Interviewer: What is the target?

Designer: A DUF2294 domain-containing protein from Bacillales, possibly just one domain of it. The site is a largely hydrophobic surface where helices, strands and the C-terminal tail meet. All structures and binding effects here are computed predictions, with no laboratory measurement behind them.

Interviewer: The target sequence is: MKENNLVNQLIFKVGLTEQQISLIDNKIIIIAKHKRIPVLEIIESSSDNLAEIIDRLLIDKYKEMLLRNLEEKLHFKVQLILKDYDSMREISGTIIMLDKKIESYLAG

The starting binder, a nanobody numbered sequentially along its chain, is: QVQLVESGGGLVQAGDSLRVSCAGSGFTFKLSAMGWFRQAPGKEREFVASILVTGVTEYADSVRGRFTISRDNAESMMYLQMNSLKPEDTAVYYCAAGGFLLFGALRLEDVLYWGQGTQVTVSS

Structure prediction before any mutation:
Amino acid sequence: MKENNLVNQLIFKVGLTEQQISLIDNKIIIIAKHKRIPVLEIIESSSDNLAEIIDRLLIDKYKEMLLRNLEEKLHFKVQLILKDYDSMREISGTIIMLDKKIESYLAG
Amino acid sequence: QVQLVESGGGLVQAGDSLRVSCAGSGFTFKLSAMGWFRQAPGKEREFVASILVTGVTEYADSVRGRFTISRDNAESMMYLQMNSLKPEDTAVYYCAAGGFLLFGALRLEDVLYWGQGTQVTVSS
Repeated sequence: MKENNLVNQLIFKVGLTEQQISLIDNKIIIIAKHKRIPVLEIIESSSDNLAEIIDRLLIDKYKEMLLRNLEEKLHFKVQLILKDYDSMREISGTIIMLDKKIESYLAG
Repeated sequence: QVQLVESGGGLVQAGDSLRVSCAGSGFTFKLSAMGWFRQAPGKEREFVASILVTGVTEYADSVRGRFTISRDNAESMMYLQMNSLKPEDTAVYYCAAGGFLLFGALRLEDVLYWGQGTQVTVSS
């Protein structure tokens, strides 16, 4: 089972097509290109604001699930998760801010 | 230039143990998901084991309990200890490297770099 893809698929219903990760001090920065959940494209063609509201709810749920996995499965201490999605460009940005440098969590 | 160089393959008998190694260079080893894949003649390349940047491991069901993957980030080395080998384990074993991955396993579609492979042959 692919846990990274599982989290994305549970929230957005599409797989990642491209993902770039930068590691800066205590921050993990993820830029990913992925398609919007297909039902949201149908909703947006029928209702201007409903799809946007659902996008925001999905982001909140993703952040909650990601935080839970980071802390419970990996024992990371997370200070903050920021996430946003640009539906026109199909790009998301995620910043995971940890309590200490990333190297402290890597294998030796 | 990225290089992954496998070593330690050979011919062994069923029930024997063997350790294969992979030396990585030209990339930041400690920030890369690493794994082993294998390909028997006439078959598709299949997942064997992976080890993520945190040390989390995953194994194919066919090798779980018999094979152990490990990494040494200081030496940029990855290892696969293969115990209780079976003729079905006969294959070319490939070292694989991917990007920064925290969860799951290194999947075939996520591999960025491949080694040349080392042959493991298990006679009955």

How do they meet?

Designer: The binder's CDR3 lays phenylalanines against the target's strands and helices, and its E109 forms a salt bridge with target K2. CDR1, CDR2 and framework N73 hold the target's tail, L106 to G108. Each variant is compared with the reference, the best design so far.

Interviewer: A colleague thinks F100I binds more poorly than the starting reference. Do you agree?

Designer: Yes, it is predicted to bind more poorly. Binder F100, in CDR3, rests on the target's strand residues I21, L23 and I28. With isoleucine, no reliable pose emerges. A smaller, branched side chain probably cannot cover that patch as a flat ring does.

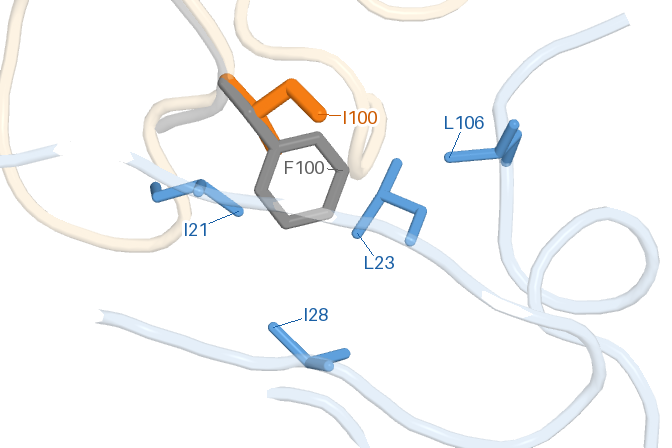
F100I laid onto the earlier pose near target I21, L23, I28 and L106, with the old side chain gray, the new one orange and target residues blue. Throughout, dashed lines are the polar contacts of just the one model drawn; the description keeps to bonds found in a majority of the models.

Interviewer: Would F103Y count as an affinity-maturing edit?

Designer: No, it erodes predicted affinity. Binder F103, also in CDR3, lies against the target's helical L66, N69, L70 and L74, plus E3 and N4. The tyrosine variant cannot be placed with confidence. Its added hydroxyl may lack room or a hydrogen-bond partner among those leucines.

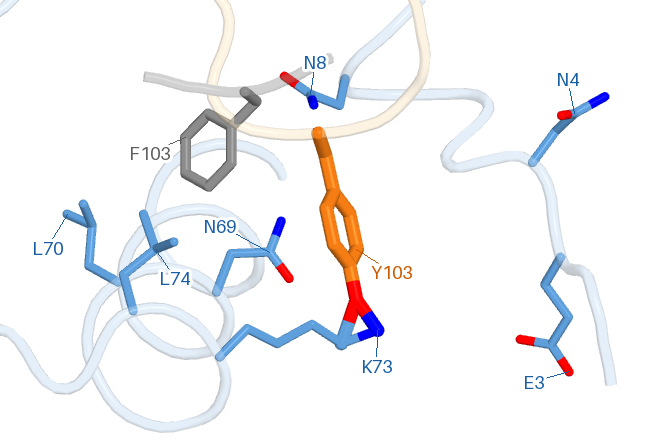
F103Y with target E3, N4, N69, L70, K73 and L74.

Interviewer: Good or bad for binding: K30H?

Designer: Neither, as modelled. Binder K30, in CDR1, leans on target L106, while histidine only grazes it, and binder F100 loses target I28. These losses seem to cost little.

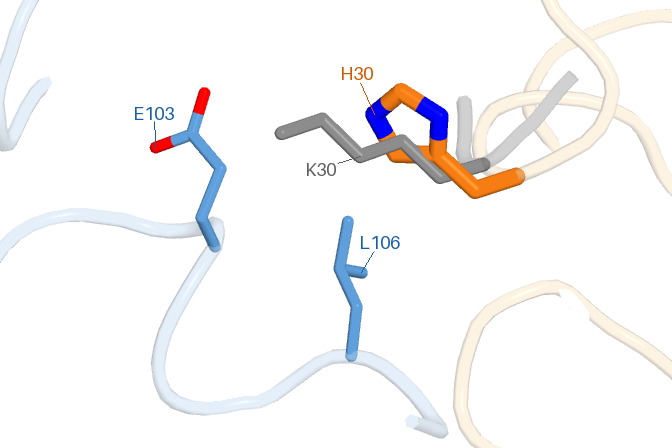
K30H beside target E103 and L106.

Interviewer: What happens to affinity with F103N?

Designer: Predicted affinity falls, and there is no trustworthy pose. Asparagine is small and polar, a poor substitute for a ring against target L66, L70 and L74. Together with tyrosine, it suggests that this position needs bulk without a polar tip.

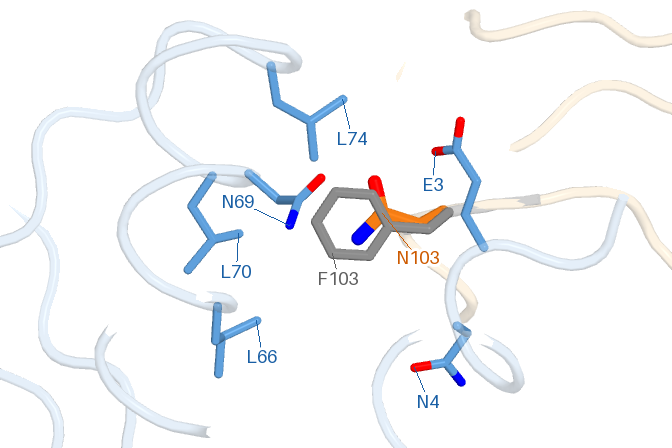
F103N laid onto the earlier pose, with target E3, N4, L66, N69, L70 and L74.

Interviewer: Is V53L harmful or helpful?

Designer: Harmful, the prediction suggests. Binder V53, in CDR2, touches target L106 and makes a backbone-to-backbone hydrogen bond with target A107. Leucine leaves the pose uncertain. Since the backbones must approach closely here, a longer side chain may be hard to accommodate.

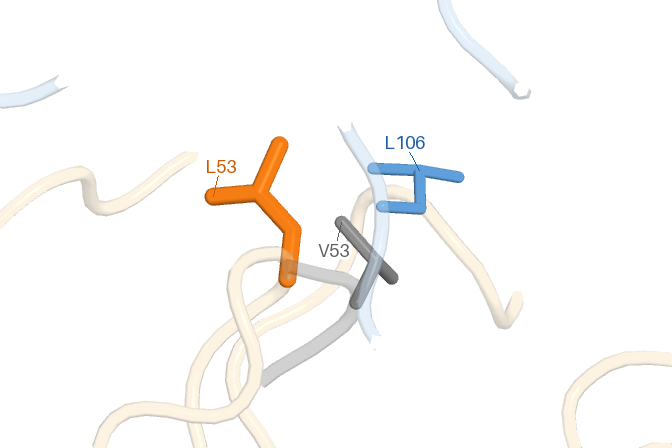
V53L next to target L106.

Interviewer: My colleague expects V53W to bind more weakly than the reference. Your opinion?

Designer: The prediction agrees with your colleague. Tryptophan gives no dependable pose to replace valine's fit against target L106 and A107. Its large ring system probably crowds the tail, despite suiting hydrophobic surfaces in general.

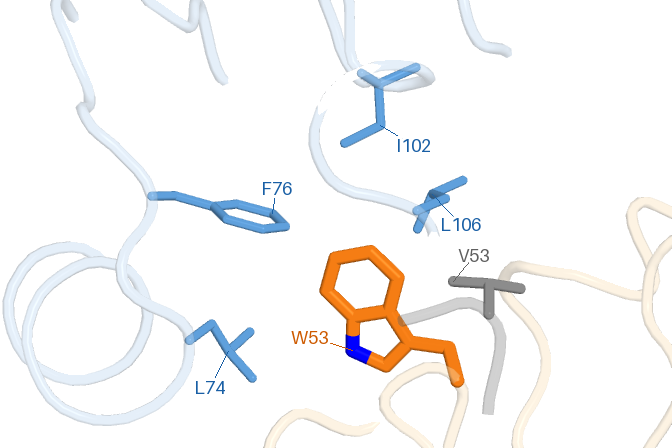
V53W among target L74, F76, I102 and L106.

Interviewer: Does R107P mature affinity?

Designer: Yes, predicted affinity improves greatly, and this variant becomes the reference. Binder R107, in CDR3, sits against target K2, positive charge beside positive charge. Proline makes no lasting target contact, and the pose shifts. Binder L52 and T54 gain target L74, and F100 trades target I21 for F76, while F103 loses target N4.

Removing the repulsion plausibly helps, and proline may also stiffen the loop in a useful shape. This variant cannot separate those effects.

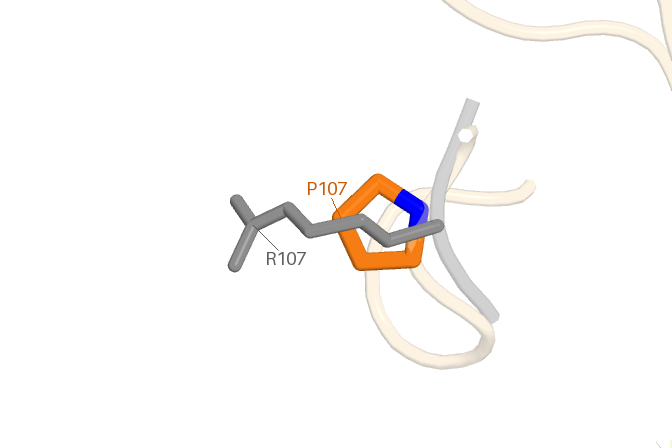
R107P with the old binder laid onto the new pose, and no target residue close enough to draw.

Interviewer: With P107 in place, is L52R good or bad?

Designer: Very bad for predicted binding. Binder L52, in CDR2, now rests on target L74, whereas arginine merely brushes target K73. The binder shifts and makes some new contacts, but T54 loses target F76, N73 loses its packing on G108, and F100 loses L23. Giving up a hydrophobic contact and bringing positive charge near a lysine probably both hurt.

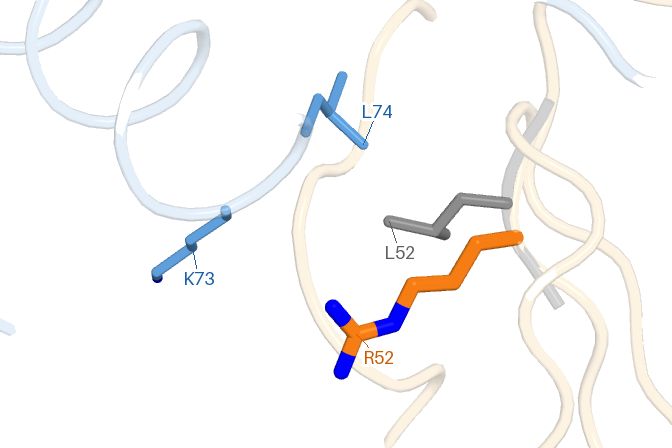
L52R with target K73 and L74.

Interviewer: And what does L52I do to affinity?

Designer: Computed affinity drops sharply. Isoleucine hardly reaches target L74. In the shifted pose, binder F100 swaps target L23 for I21, and F103 loses target L70. Isoleucine is as hydrophobic as leucine but branches nearer the backbone, so shape appears to matter as well.

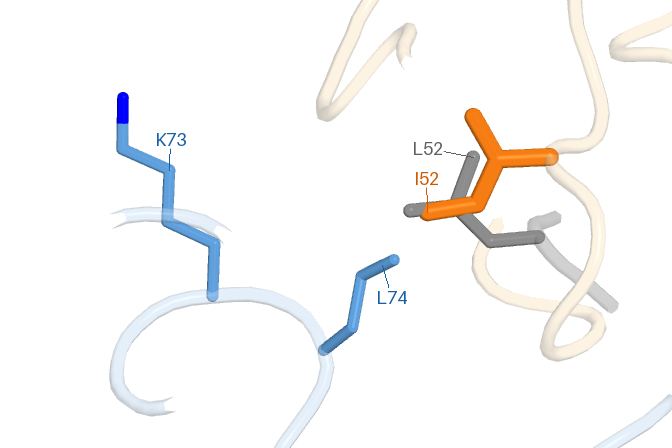
L52I with target K73 and L74.

Interviewer: Harmful or helpful: L101F?

Designer: Very harmful, by the prediction. In the reference, binder L101 in CDR3 nestles against target I21 and I28. With phenylalanine, the complex has no convincing arrangement. The rigid ring may be too large for the space leucine fills.

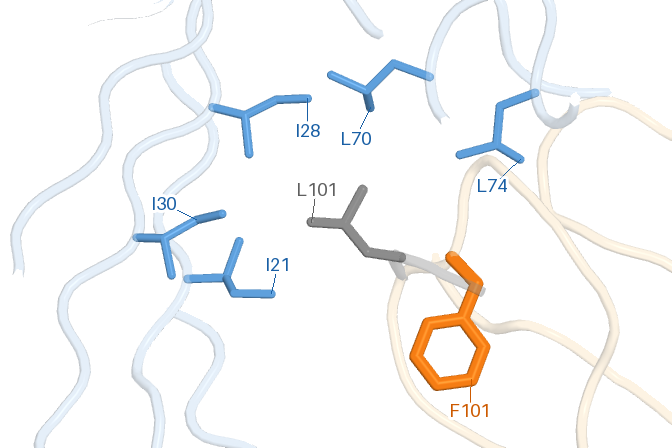
L101F laid onto the earlier pose, among target I21, I28, I30, L70 and L74.

Interviewer: Is my colleague right that V53Y binds more poorly than the reference?

Designer: Yes, far more poorly in the model. Valine still holds target L106 and bonds to A107 through its backbone, but tyrosine yields no reliable placement. As with tryptophan, an aromatic ring seems too bulky here.

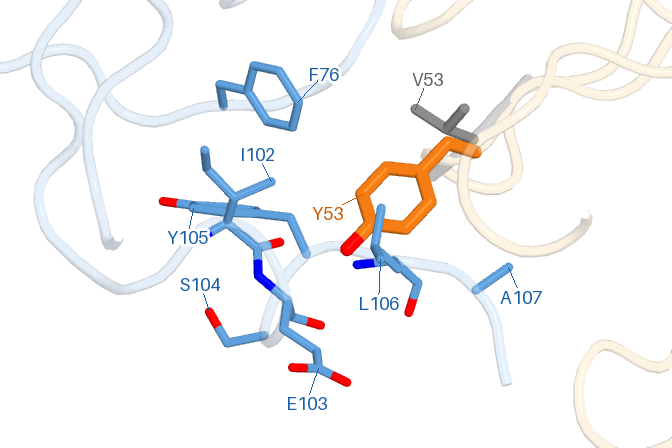
V53Y laid onto the earlier pose, with target F76 and I102 through A107.

Interviewer: Would V53L mature affinity now that the reference carries P107?

Designer: No, it erodes predicted affinity severely. This time there is a pose to inspect. Leucine keeps target L106 and the A107 hydrogen bond, and adds target L74. But the binder shifts: L52 loses target L74, T54 loses F76, and N73 loses its backbone-to-backbone bond with G108. Binder L31 and F100 gain target I21 and I30, respectively, without making up for it. The longer side chain seems to win its extra contact at its neighbours' expense.

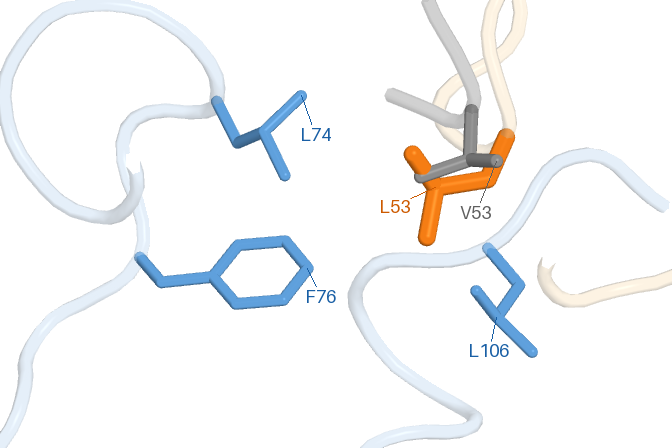
V53L with target L74, F76 and L106.

Interviewer: Good or bad: V56A?

Designer: Bad, with a large predicted loss. Binder V56, in CDR2, only skims target K73 and H75, and alanine has no consistent contact. The pose moves, with binder L31 losing target L106 and F100 gaining I21. Such light contacts do not explain so large an effect; perhaps valine supports the shape of CDR2.

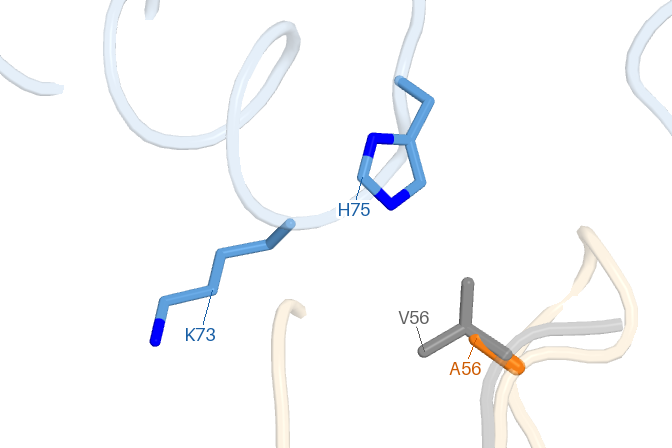
V56A near target K73 and H75.

Interviewer: What happens to affinity when L31T is introduced?

Designer: Predicted affinity rises, and this variant becomes the reference, keeping P107. Binder L31, in CDR1, touches target L23 and L106, and threonine touches the same residues, so the contacts do not explain the gain. A smaller side chain may sit more comfortably while its methyl group preserves the packing.

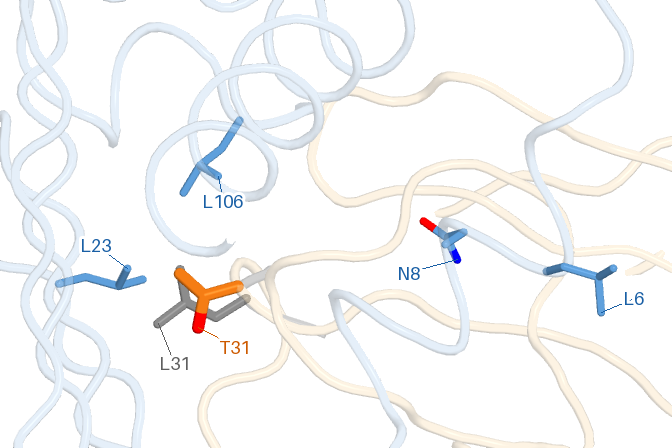
L31T with target L6, N8, L23 and L106.

Interviewer: On that background, is L101I harmful or helpful?

Designer: Strongly harmful, as computed. Binder L101 now lies against target I21, I28 and I30, while isoleucine keeps no stable contact. The pose shifts, so binder L52 and T54 lose target L74, and F100 trades F76 for I21. Binder L102 picks up target L74 instead. Branching close to the backbone probably keeps the side chain from reaching the strands.

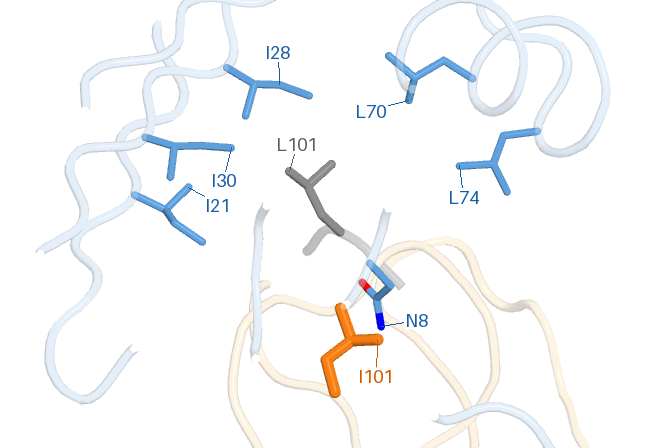
L101I with target I21, I28, I30, L70 and L74.

Interviewer: My colleague suspects L101V is weaker than the reference. Is it?

Designer: Yes, it is predicted to be much weaker. Valine leaves target I21, I28 and I30 and touches L16 instead. Again the binder moves, with L52 and T54 losing target L74 and F100 trading F76 for I21, while binder L102 takes up target L74 and F76. Since larger, equal-sized and smaller replacements all fare badly, leucine's particular shape seems to be what fits.

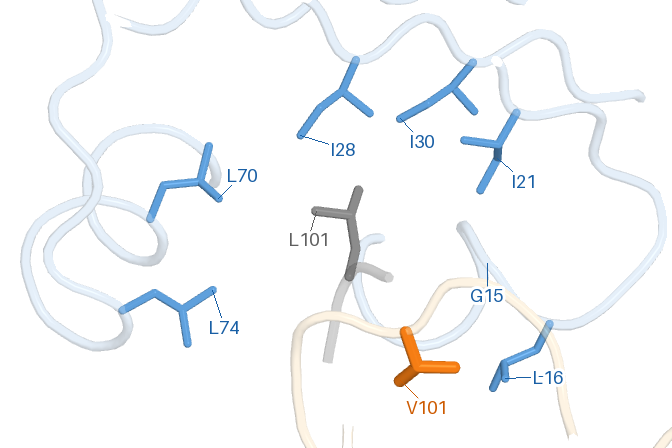
L101V with target L16, I21, I28, I30, L70 and L74.

Interviewer: Which design comes out best overall?

Designer: L31T/R107P, predicted to bind far better than the start, with a confidently modelled interface. Its sequence is: QVQLVESGGGLVQAGDSLRVSCAGSGFTFKTSAMGWFRQAPGKEREFVASILVTGVTEYADSVRGRFTISRDNAESMMYLQMNSLKPEDTAVYYCAAGGFLLFGALPLEDVLYWGQGTQVTVSS

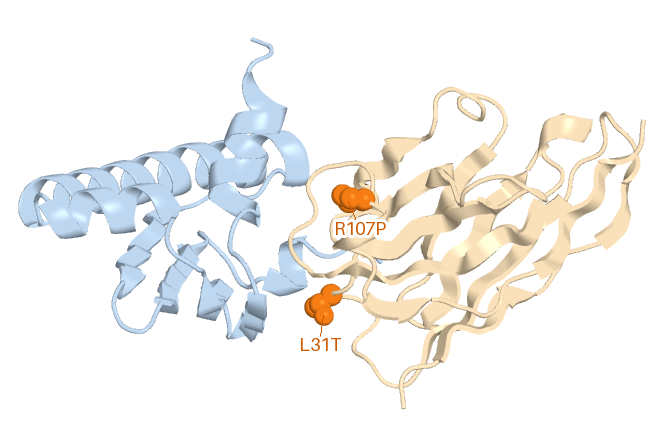
The whole final complex, with the target pale blue, the binder pale orange and the L31T/R107P side chains as orange spheres.

Interviewer: So what does this target want from a binder?

Designer: The predictions favor closely fitted hydrophobic side chains. In CDR3, that means phenylalanine at 100 against target L23, I28, F76 and I102; leucine at 101 against I21, I28 and I30; and phenylalanine at 103 against N69, L70, K73 and L74. In CDR2, they favor leucine at 52 on target L74, and valine at 53 and 56.

The target's tail is held by hydrogen bonds from binder V53 and N73 to the backbone of A107 and G108, while binder T31, preferred over leucine, touches L23 and L106. Binder K30 and D110 form salt bridges with target E103 and K13, though these are not tested in the final design.

The predictions favor proline over arginine at binder 107, and suggest avoiding positive charge near target K2 or K73, polar groups at binder 103, and anything larger than valine at 53. They also discourage treating hydrophobic residues as interchangeable: at binder 52 and 101, even isoleucine for leucine carries a large predicted cost.